# Refining an antibody against a TonB C-terminal domain

The starting design is an antibody Fv that sits across a helix and the neighbouring strands and loops of its target, a TonB C-terminal domain-containing protein from Burkholderiaceae.

Target: MRFYASTEVDRQALPASTLELLDVMALVTNSSPITLRVYISVDGTVVHAEIVHASEENRAAAARLALILLETRFVPAKRLGVDVAAVRELEFQIEPSSESNRPASS

Starting design: VH: QVQLQQSGPRLVRPSQTLSLTCAISGDSTESNIFIWSWIRQSPSRGLEWLGRTLVLEGQVDDYAVSVKSRITVNPDTSRNQFTLQLNSVTPEDTALYYCARKVYLSEGKPTRQEYWGQGTLVTVSS VL: QSALTQPASVSGSPGQSITISCTGTSSDIGGYDYVSWYQQHPDKAPKVLLYEVDKLSSGVSSRFSGSKSGNTASLTISGLQAEDQADYHCSSKASRSDLVFGGGTKLTVL

Predicted structure:
């Protein structure tokens, strides 16, 4: 199966539903960007995820994000009017939750 | 060919800790992402999901509410295995215990497959 | 009491189509597109047939199909065959971090 890059598609693959990030917010210690590479099949199923960038302090948050994305249905990408498999790099900048003082007090 | 082999005691006394190990055999150097799960099955409650663990530079654990206070799942990637510990067992924990592994990459191709172990019948009684 | 309700049994003749229902609430089946279906033959571990409502697991026959409407998911088996005689289980997310199973359905092929 060929995965098309973002520059090779006419329509990007996009989440079909709102991501529930409360558990990620609880794990983030700072707002440094987290970048994941996500592989979306032609039917909108996420079939692989990689952590491209996360600070050491945000590794647990990055792993939770990856799990959320693996369980999220996407609208597939299109190329020349046809649904295609795609690879996307997604960047997240998440503010710590109201419990952000936990990491600071440790 | 990937196979999951389960091991652990078949009889556990009430109040003790149930400990089961699931080991992977076969050539699996292709995948860097796994979800490890424990599921149990009994005549009275059917299939019951107990928890899951993902290791991807960080570790993520989710446990069923009914066992959350008593359960730990420990991956050991150096031995290609993971262990379930369930503390303070009662006769209601008697069940056939399965481990499972969801795989997202196989043979160099992104895929979604789920492998189950053979099951281990654990009896909790005095 | 299973969190998801399935009929205890269903029967059909070879070549027919049958449907097995799995009913939950807006907090599980209604709230997530994360329904799986499993086939279990006697003395064997369950085998996943479908994931994410309607996605066919690798190597599974296209005679199996899935759908969801509101709080009810459905497994349809077309062209029923003798080897389809088994127990069938549904599962769904019940929260961001919890999964639940149905009580199971025994399918008899007559």
């Amino acid at each position: 199966m060929r995965f098309y890059a973002s520059t090779e598609v006419d329509r990007q693959a996009l989440p079909a539903s709102t991501l529930e990030l409360l558990d990620v917010m609880a794990l983030v210690t700072n707002s440094s960007p987290i970048t994941l590479r996500v592989y979306i099949s032609v039917d909108g199923t996420v079939v692989h995820a990689e952590i491209v960038h996360a600070s050491e302090e945000n590794r647990a948050a990055a792993a939770r994000l990856a799990l959320i994305l693996l369980e999220t249905r996407f609208v597939p990408a299109k190329r020349l009017g046809v649904d295609v498999a795609a690879v996307r790099e997604l960047e997240f900048q998440i503010e710590p939750s109201s419990e952000s003082n936990r990491p600071a007090s440790s | 060919q990937v196979q999951l082999q389960q091991s652990g005691p078949r009889l556990v006394r009430p109040s003790q800790t149930l400990s089961l190990t699931c080991a992977i055999s076969g050539d699996s150097t292709e995948s860097n992402i796994f979800i490890w799960s424990w599921i149990r099955q009994s005549p009275s409650r059917g299939l019951e999901w107990l928890g899951r663990t993902l290791v991807l530079e960080g570790q993520v654990d989710d446990y069923a509410v009914s066992v959350k206070s008593r359960i730990t799942v420990n991956p050991d990637t150096s031995r290609n295995q993971f262990t379930l510990q369930l503390n303070s067992v009662t006769p209601e924990d008697t069940a056939l215990y399965y481990c499972a592994r969801k795989v997202y990459l196989s043979e160099g191709k992104p895929t979604r497959q789920e492998y189950w172990g053979q099951g281990t019948l654990v009896t909790v009684s005095s | 009491q299973s969190a998801l309700t399935q009929p205890a049994s269903v029967s059909g003749s070879p070549g027919q189509s049958i449907t097995i229902s799995c009913t939950g609430t807006s907090s599980d089946i209604g709230g997530y597109d994360y329904v799986s279906w499993y086939q279990q033959h006697p003395d064997k571990a369950p085998k996943v047939l479908l994931y994410e409502v309607d996605k066919l697991s690798s190597g599974v026959s296209s005679r199996f199909s899935g759908s969801k409407s509101g709080n009810t998911a459905s497994l349809t088996i077309s062209g029923l065959q003798a080897e389809d005689q088994a127990d069938y289980h549904c599962s769904s997310k019940a929260s961001r971090s919890d999964l639940v199973f149905g009580g199971g359905t025994k399918l008899t092929v007559l």

H: and L: mark the antibody's heavy and light chains, and unprefixed residues belong to the target. Numbering runs sequentially along each chain.

The heavy chain covers a largely hydrophobic surface including Val47, Ile51, Ala63, Leu67 and Leu70. The light chain meets charged residues, among them Glu20, Asp23, Glu71 and Arg73.

All structures and effects here come from comparing computed models, not from measurement. Each variant is judged against the reference, the best design so far.

## 1. H:Leu56→Val and L:Asp54→Glu

H:Leu56 rests against Ile51, and L:Asp54 forms a salt bridge with Arg73. What happens when the first shortens and the second lengthens?

Prediction: Both swaps are tolerated without gain, so the reference stays. Valine touches Ile51 and Ala63, and glutamate keeps the bridge, suggesting some latitude in length.

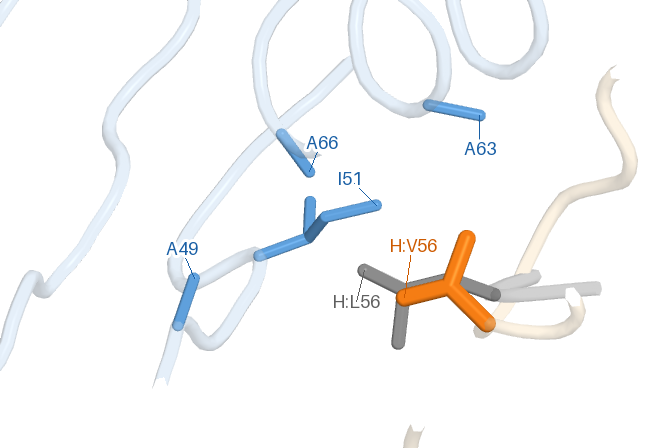
H:Leu56→Val, with the old side chain gray, the new one orange, and target residues including Ile51 and Ala63 blue. In every panel, a dashed line is a polar contact in that particular model; the discussion ignores those that don't recur across predictions.

## 2. H:Glu57→Asp, H:Pro110→Phe and L:Lys55→His

H:Glu57 touches Ile51 and H:Pro110 touches Val47, while L:Lys55 hydrogen-bonds to the Asp43 backbone near the like-charged Arg73. How do their replacements fare?

Prediction: Affinity is expected to change little, and the reference stands. Phenylalanine adds Phe3 and His48 and histidine hydrogen-bonds to Asp43, but aspartate only grazes Ile51. Gains and losses may cancel.

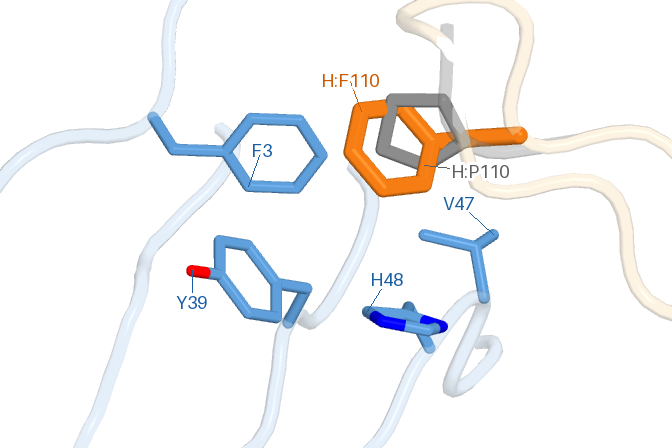
H:Pro110→Phe beside Phe3, Val47 and His48.

## 3. H:Ile33→Leu and L:Ser97→Arg

H:Ile33 lies against His48 and Leu70, whereas L:Ser97 has no lasting contact. What do shifted branching and a new charge bring?

Prediction: The variant comes out ahead and becomes the reference. Leucine adds Ala49, arginine reaches Asp23, and L:Asp33 meets Arg73. The extra packing may outweigh placing a positive charge near Arg64 and losing the hydrogen bond from L:Tyr34 to Glu71, though neither swap is tested alone.

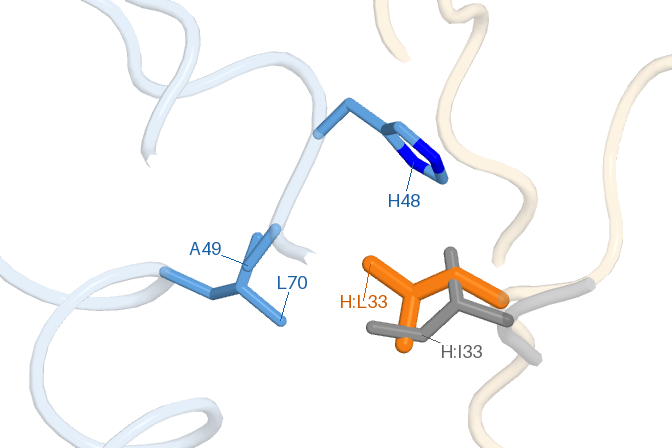
H:Ile33→Leu beside His48, Ala49 and Leu70.

## 4. H:Gly58→Pro and H:Tyr104→Ile

H:Gly58 brushes Arg59 and Ala63, and H:Tyr104 covers Val47 and Leu70. What follows from stiffening one loop and removing a ring from another?

Prediction: This is a large predicted loss, and both swaps are dropped. Proline makes no stable contact, isoleucine touches only His48, and H:Leu33 and H:Leu56 lose packing. Altered loop shape, poorer coverage of Leu70, or both could be responsible.

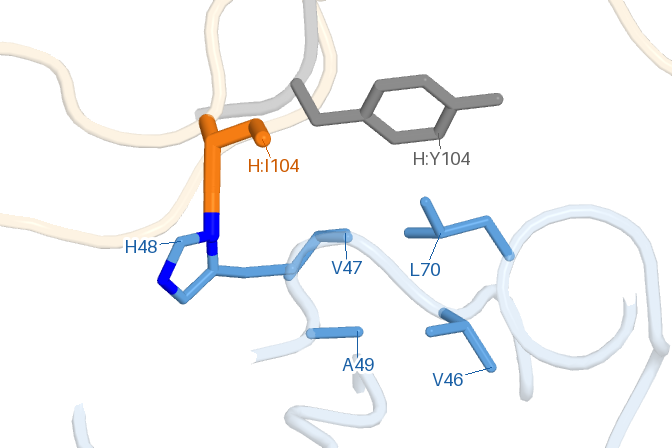
H:Tyr104→Ile with Val47, His48 and Leu70.

## 5. L:Tyr32→Phe and L:Arg97→Phe

L:Tyr32 skims Glu20, while L:Arg97 lies against Asp23 near Arg64. How does phenylalanine suit these sites?

Prediction: The pair is expected to reduce affinity and is not kept. L:Phe32 has no persistent contact, L:Phe97 touches Asp23 and Arg64, and nearby packing with Leu22 and Arg73 disappears. This charged edge probably prefers polar partners.

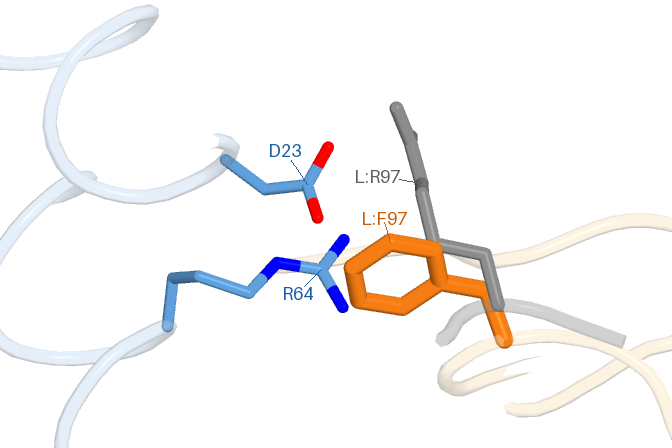
L:Arg97→Phe with Asp23 and Arg64.

## 6. H:Val60→Tyr, H:Gly108→Glu and L:Tyr34→Arg

H:Val60 sits against Ala63 and Arg64, L:Tyr34 meets Glu71, and H:Gly108 has no regular partner. What do added bulk and charge do?

Prediction: The variant falls far behind and is set aside. It has no reliable modelled placement, so contacts cannot explain the result. Tyrosine crowding the helix is one possibility.

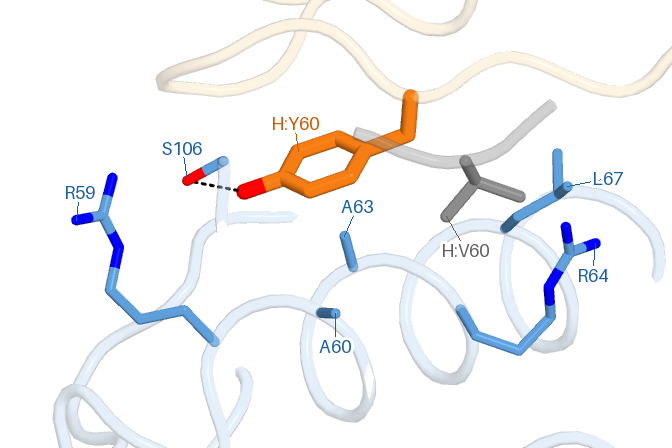
H:Val60→Tyr with Ala63, Arg64 and Leu67.

## 7. H:Tyr104→Met, H:Leu105→Met and H:Thr111→Tyr

H:Tyr104 covers Val47 and Leu70. H:Leu105 grazes Val47 and His48, and H:Thr111 grazes Val47. How does this loop respond?

Prediction: The swaps are tolerated, leaving the reference unchanged. H:Met104 retains the tyrosine's partners, H:Met105 meets Phe3 and His48, and H:Tyr111 finds no steady partner. Position H:104 may need hydrophobic reach more than a ring.

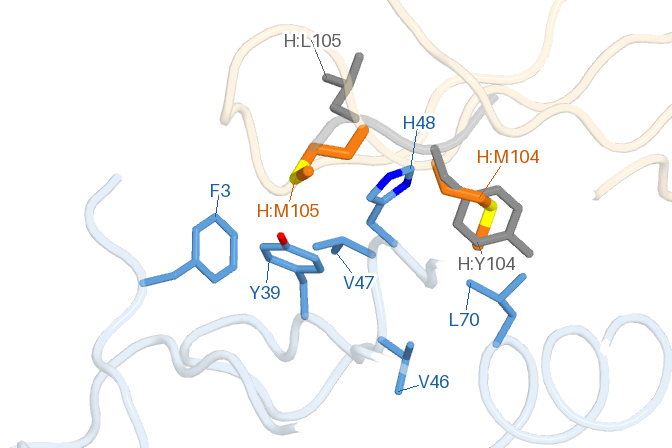
H:Tyr104→Met and H:Leu105→Met with Phe3, Val47, His48 and Leu70.

## 8. L:Gly31→Arg and L:Arg96→Thr

L:Gly31 makes no stable contact. L:Arg96 lies along Glu20 and Leu22 and forms a salt bridge with Asp23. What if the positive charge changes loops?

Prediction: The move is expected to enhance affinity, giving a new reference. L:Arg31 forms a salt bridge with Glu20, while L:Thr96 touches Glu20 and hydrogen-bonds to Asp23. L:Tyr32 also gains a hydrogen bond to Glu20. Together, the swaps seem to engage this acidic patch more fully.

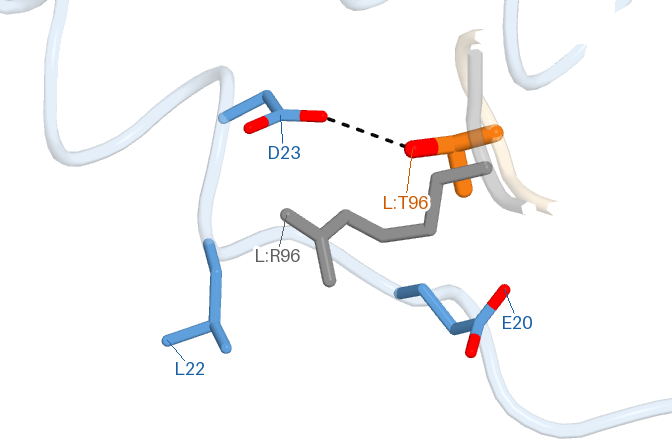
L:Arg96→Thr beside Glu20, Leu22 and Asp23.

## 9. H:Val60→Asp and H:Pro110→Trp

H:Val60 contacts Ala63 and Arg64, and H:Pro110 now touches Met1. How do an acid and a broad ring compare?

Prediction: This is expected to be a much weaker binder, so the reference holds. Aspartate forms a salt bridge with Arg64 and tryptophan spans Met1, Phe3 and Val47, but the valine's packing is gone and H:Glu57 leaves Ile51. The bridge may not repay the cost of stripping water from a charge.

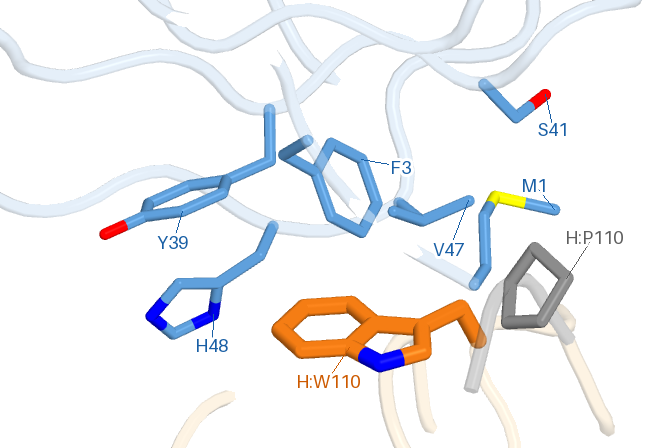
H:Pro110→Trp with Met1, Phe3 and Val47.

## 10. H:Leu105→Trp and L:Asp54→Asn

H:Leu105 only brushes Val47 and His48, while L:Asp54 pairs with Arg73. What comes of enlarging one and neutralizing the other?

Prediction: The variant comes out level and is not adopted. Tryptophan spreads over Phe3, Tyr39, Val47 and His48, while asparagine loses Arg73 and H:Leu33 leaves Ala49. The lost salt bridge may offset the new packing.

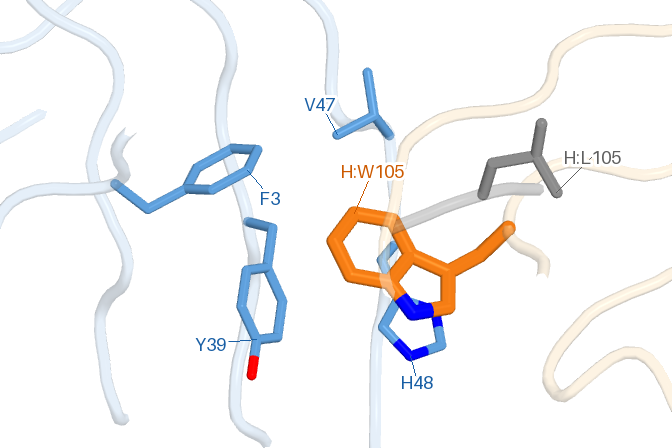
H:Leu105→Trp with Phe3, Tyr39, Val47 and His48.

## 11. H:Leu54→Phe, H:Gly58→Ala and H:Leu105→Trp

H:Leu54 rests on Leu67. H:Gly58 skims Arg59 and Ala63, as H:Leu105 does Val47 and His48. What happens when all three grow?

Prediction: The combination is advantageous and becomes the reference. Phenylalanine spans Leu67 and Leu70, alanine meets Arg59, and tryptophan covers Phe3, Val47 and His48, although H:Tyr104 leaves Val47. Broader hydrophobic coverage is the likely reason, with each swap's share unknown.

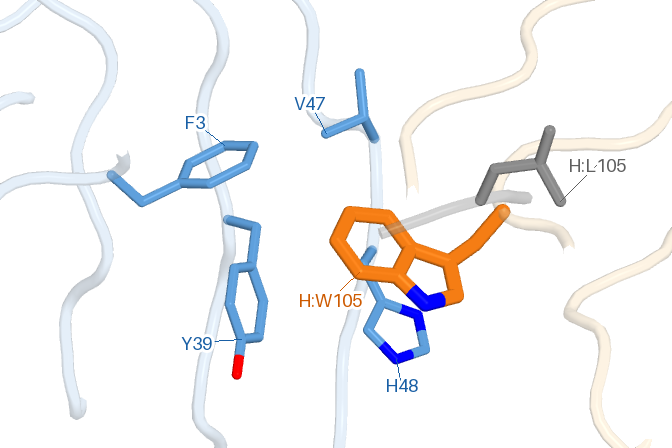
H:Leu105→Trp beside Phe3, Tyr39, Val47 and His48.

## 12. H:Phe54→Leu, L:Arg31→Gly and L:Lys55→Phe

H:Phe54 covers Leu67 and Leu70, L:Arg31 pairs with Glu20, and L:Lys55 hydrogen-bonds to the Asp43 backbone. How do two reversions and a new ring balance?

Prediction: The result is a loss, and the reference remains. L:Phe55 lies against Asp43, Thr45 and Arg73 but lacks the hydrogen bond. Leucine misses Leu70 and glycine gives up Glu20, which together may cost more than the ring adds.

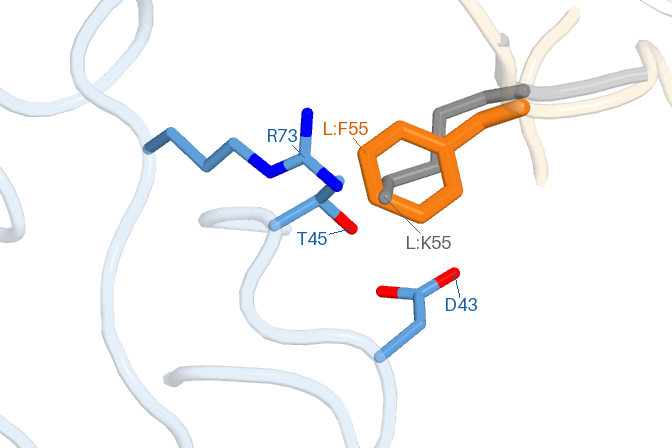
L:Lys55→Phe with Asp43, Thr45 and Arg73.

## 13. H:Val60→Gly and L:Thr96→Lys

H:Val60 sits on Ala63 and Arg64, while L:Thr96 touches Glu20 and hydrogen-bonds to Asp23. What does removing one side chain and charging another do?

Prediction: The pair is severely damaging and is discarded. Glycine makes a backbone hydrogen bond to Arg64, and lysine trades the Asp23 bond for a salt bridge with Glu20. H:Phe54 shifts from Leu70 to Ala63 and Arg64, suggesting that the vacated space disturbs neighbouring packing.

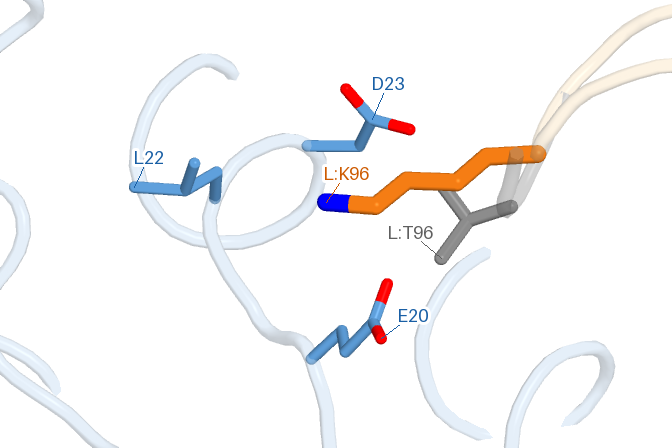
L:Thr96→Lys beside Glu20, Leu22 and Asp23.

## 14. H:Phe54→Arg, L:Arg31→Tyr and L:Val53→Ile

H:Phe54 lies over Leu67 and Leu70, L:Arg31 pairs with Glu20, and L:Val53 grazes Arg73. What if ring and charge trade places?

Prediction: Affinity is expected to drop sharply, and the reference is retained. H:Arg54 hardly reaches the leucines, H:Leu33 loses Leu70, and L:Ile53 has no lasting contact. L:Tyr31 offers Glu20 only a hydrogen bond. A charge facing hydrophobic surface and a missing salt bridge are both plausible causes.

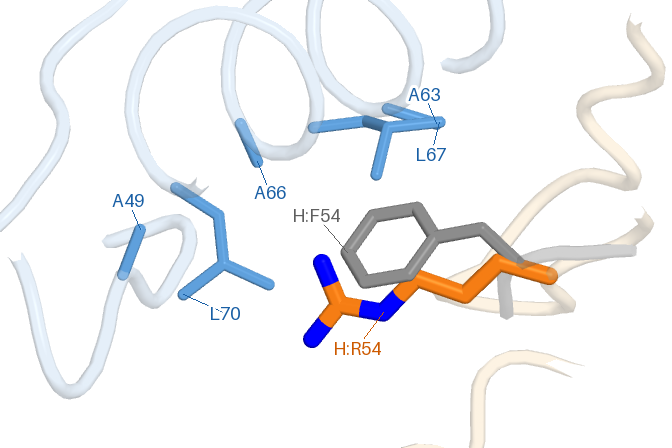
H:Phe54→Arg with Ala49, Ala66, Leu67 and Leu70.

## The resulting design

Variant 11 is the best overall and is expected to be a far stronger binder than the start. It carries H:Ile33→Leu, H:Leu54→Phe, H:Gly58→Ala, H:Leu105→Trp, L:Gly31→Arg, L:Arg96→Thr and L:Ser97→Arg. Its interface is confidently modelled, though real binding is unknown.

Final design: VH: QVQLQQSGPRLVRPSQTLSLTCAISGDSTESNLFIWSWIRQSPSRGLEWLGRTFVLEAQVDDYAVSVKSRITVNPDTSRNQFTLQLNSVTPEDTALYYCARKVYWSEGKPTRQEYWGQGTLVTVSS VL: QSALTQPASVSGSPGQSITISCTGTSSDIGRYDYVSWYQQHPDKAPKVLLYEVDKLSSGVSSRFSGSKSGNTASLTISGLQAEDQADYHCSSKASTRDLVFGGGTKLTVL

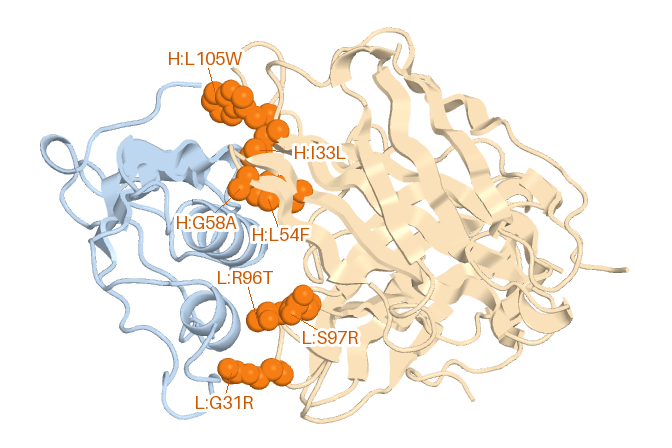
The final complex, with the target pale blue, the binder pale orange and changed side chains as orange spheres.

## What this target wants

The predictions favor a hydrophobic centre with polar, charge-matched edges. Because swaps come in groups, individual preferences are inferences.

In the centre, they favor H:Leu33 and H:Phe54 over His48, Leu67 and Leu70, a long tyrosine or methionine at H:104, and a broad ring at H:105 against Phe3, Val47 and His48. Small H:Ala58 and compact H:Val60 suit the helix.

At the edges, they favor L:Arg31 and L:Tyr32 around Glu20, with L:Thr96 and L:Arg97 beside Asp23. The best model also keeps salt bridges from H:Arg52 and L:Lys93 to Glu71, H:Asp62 to Arg64, and L:Asp54 to Arg73.

They argue against tyrosine, aspartate or glycine at H:60, arginine at H:54, proline at H:58 together with isoleucine at H:104, and paired phenylalanines at L:32 and L:97. A new salt bridge appears to be poor compensation for disturbed central packing.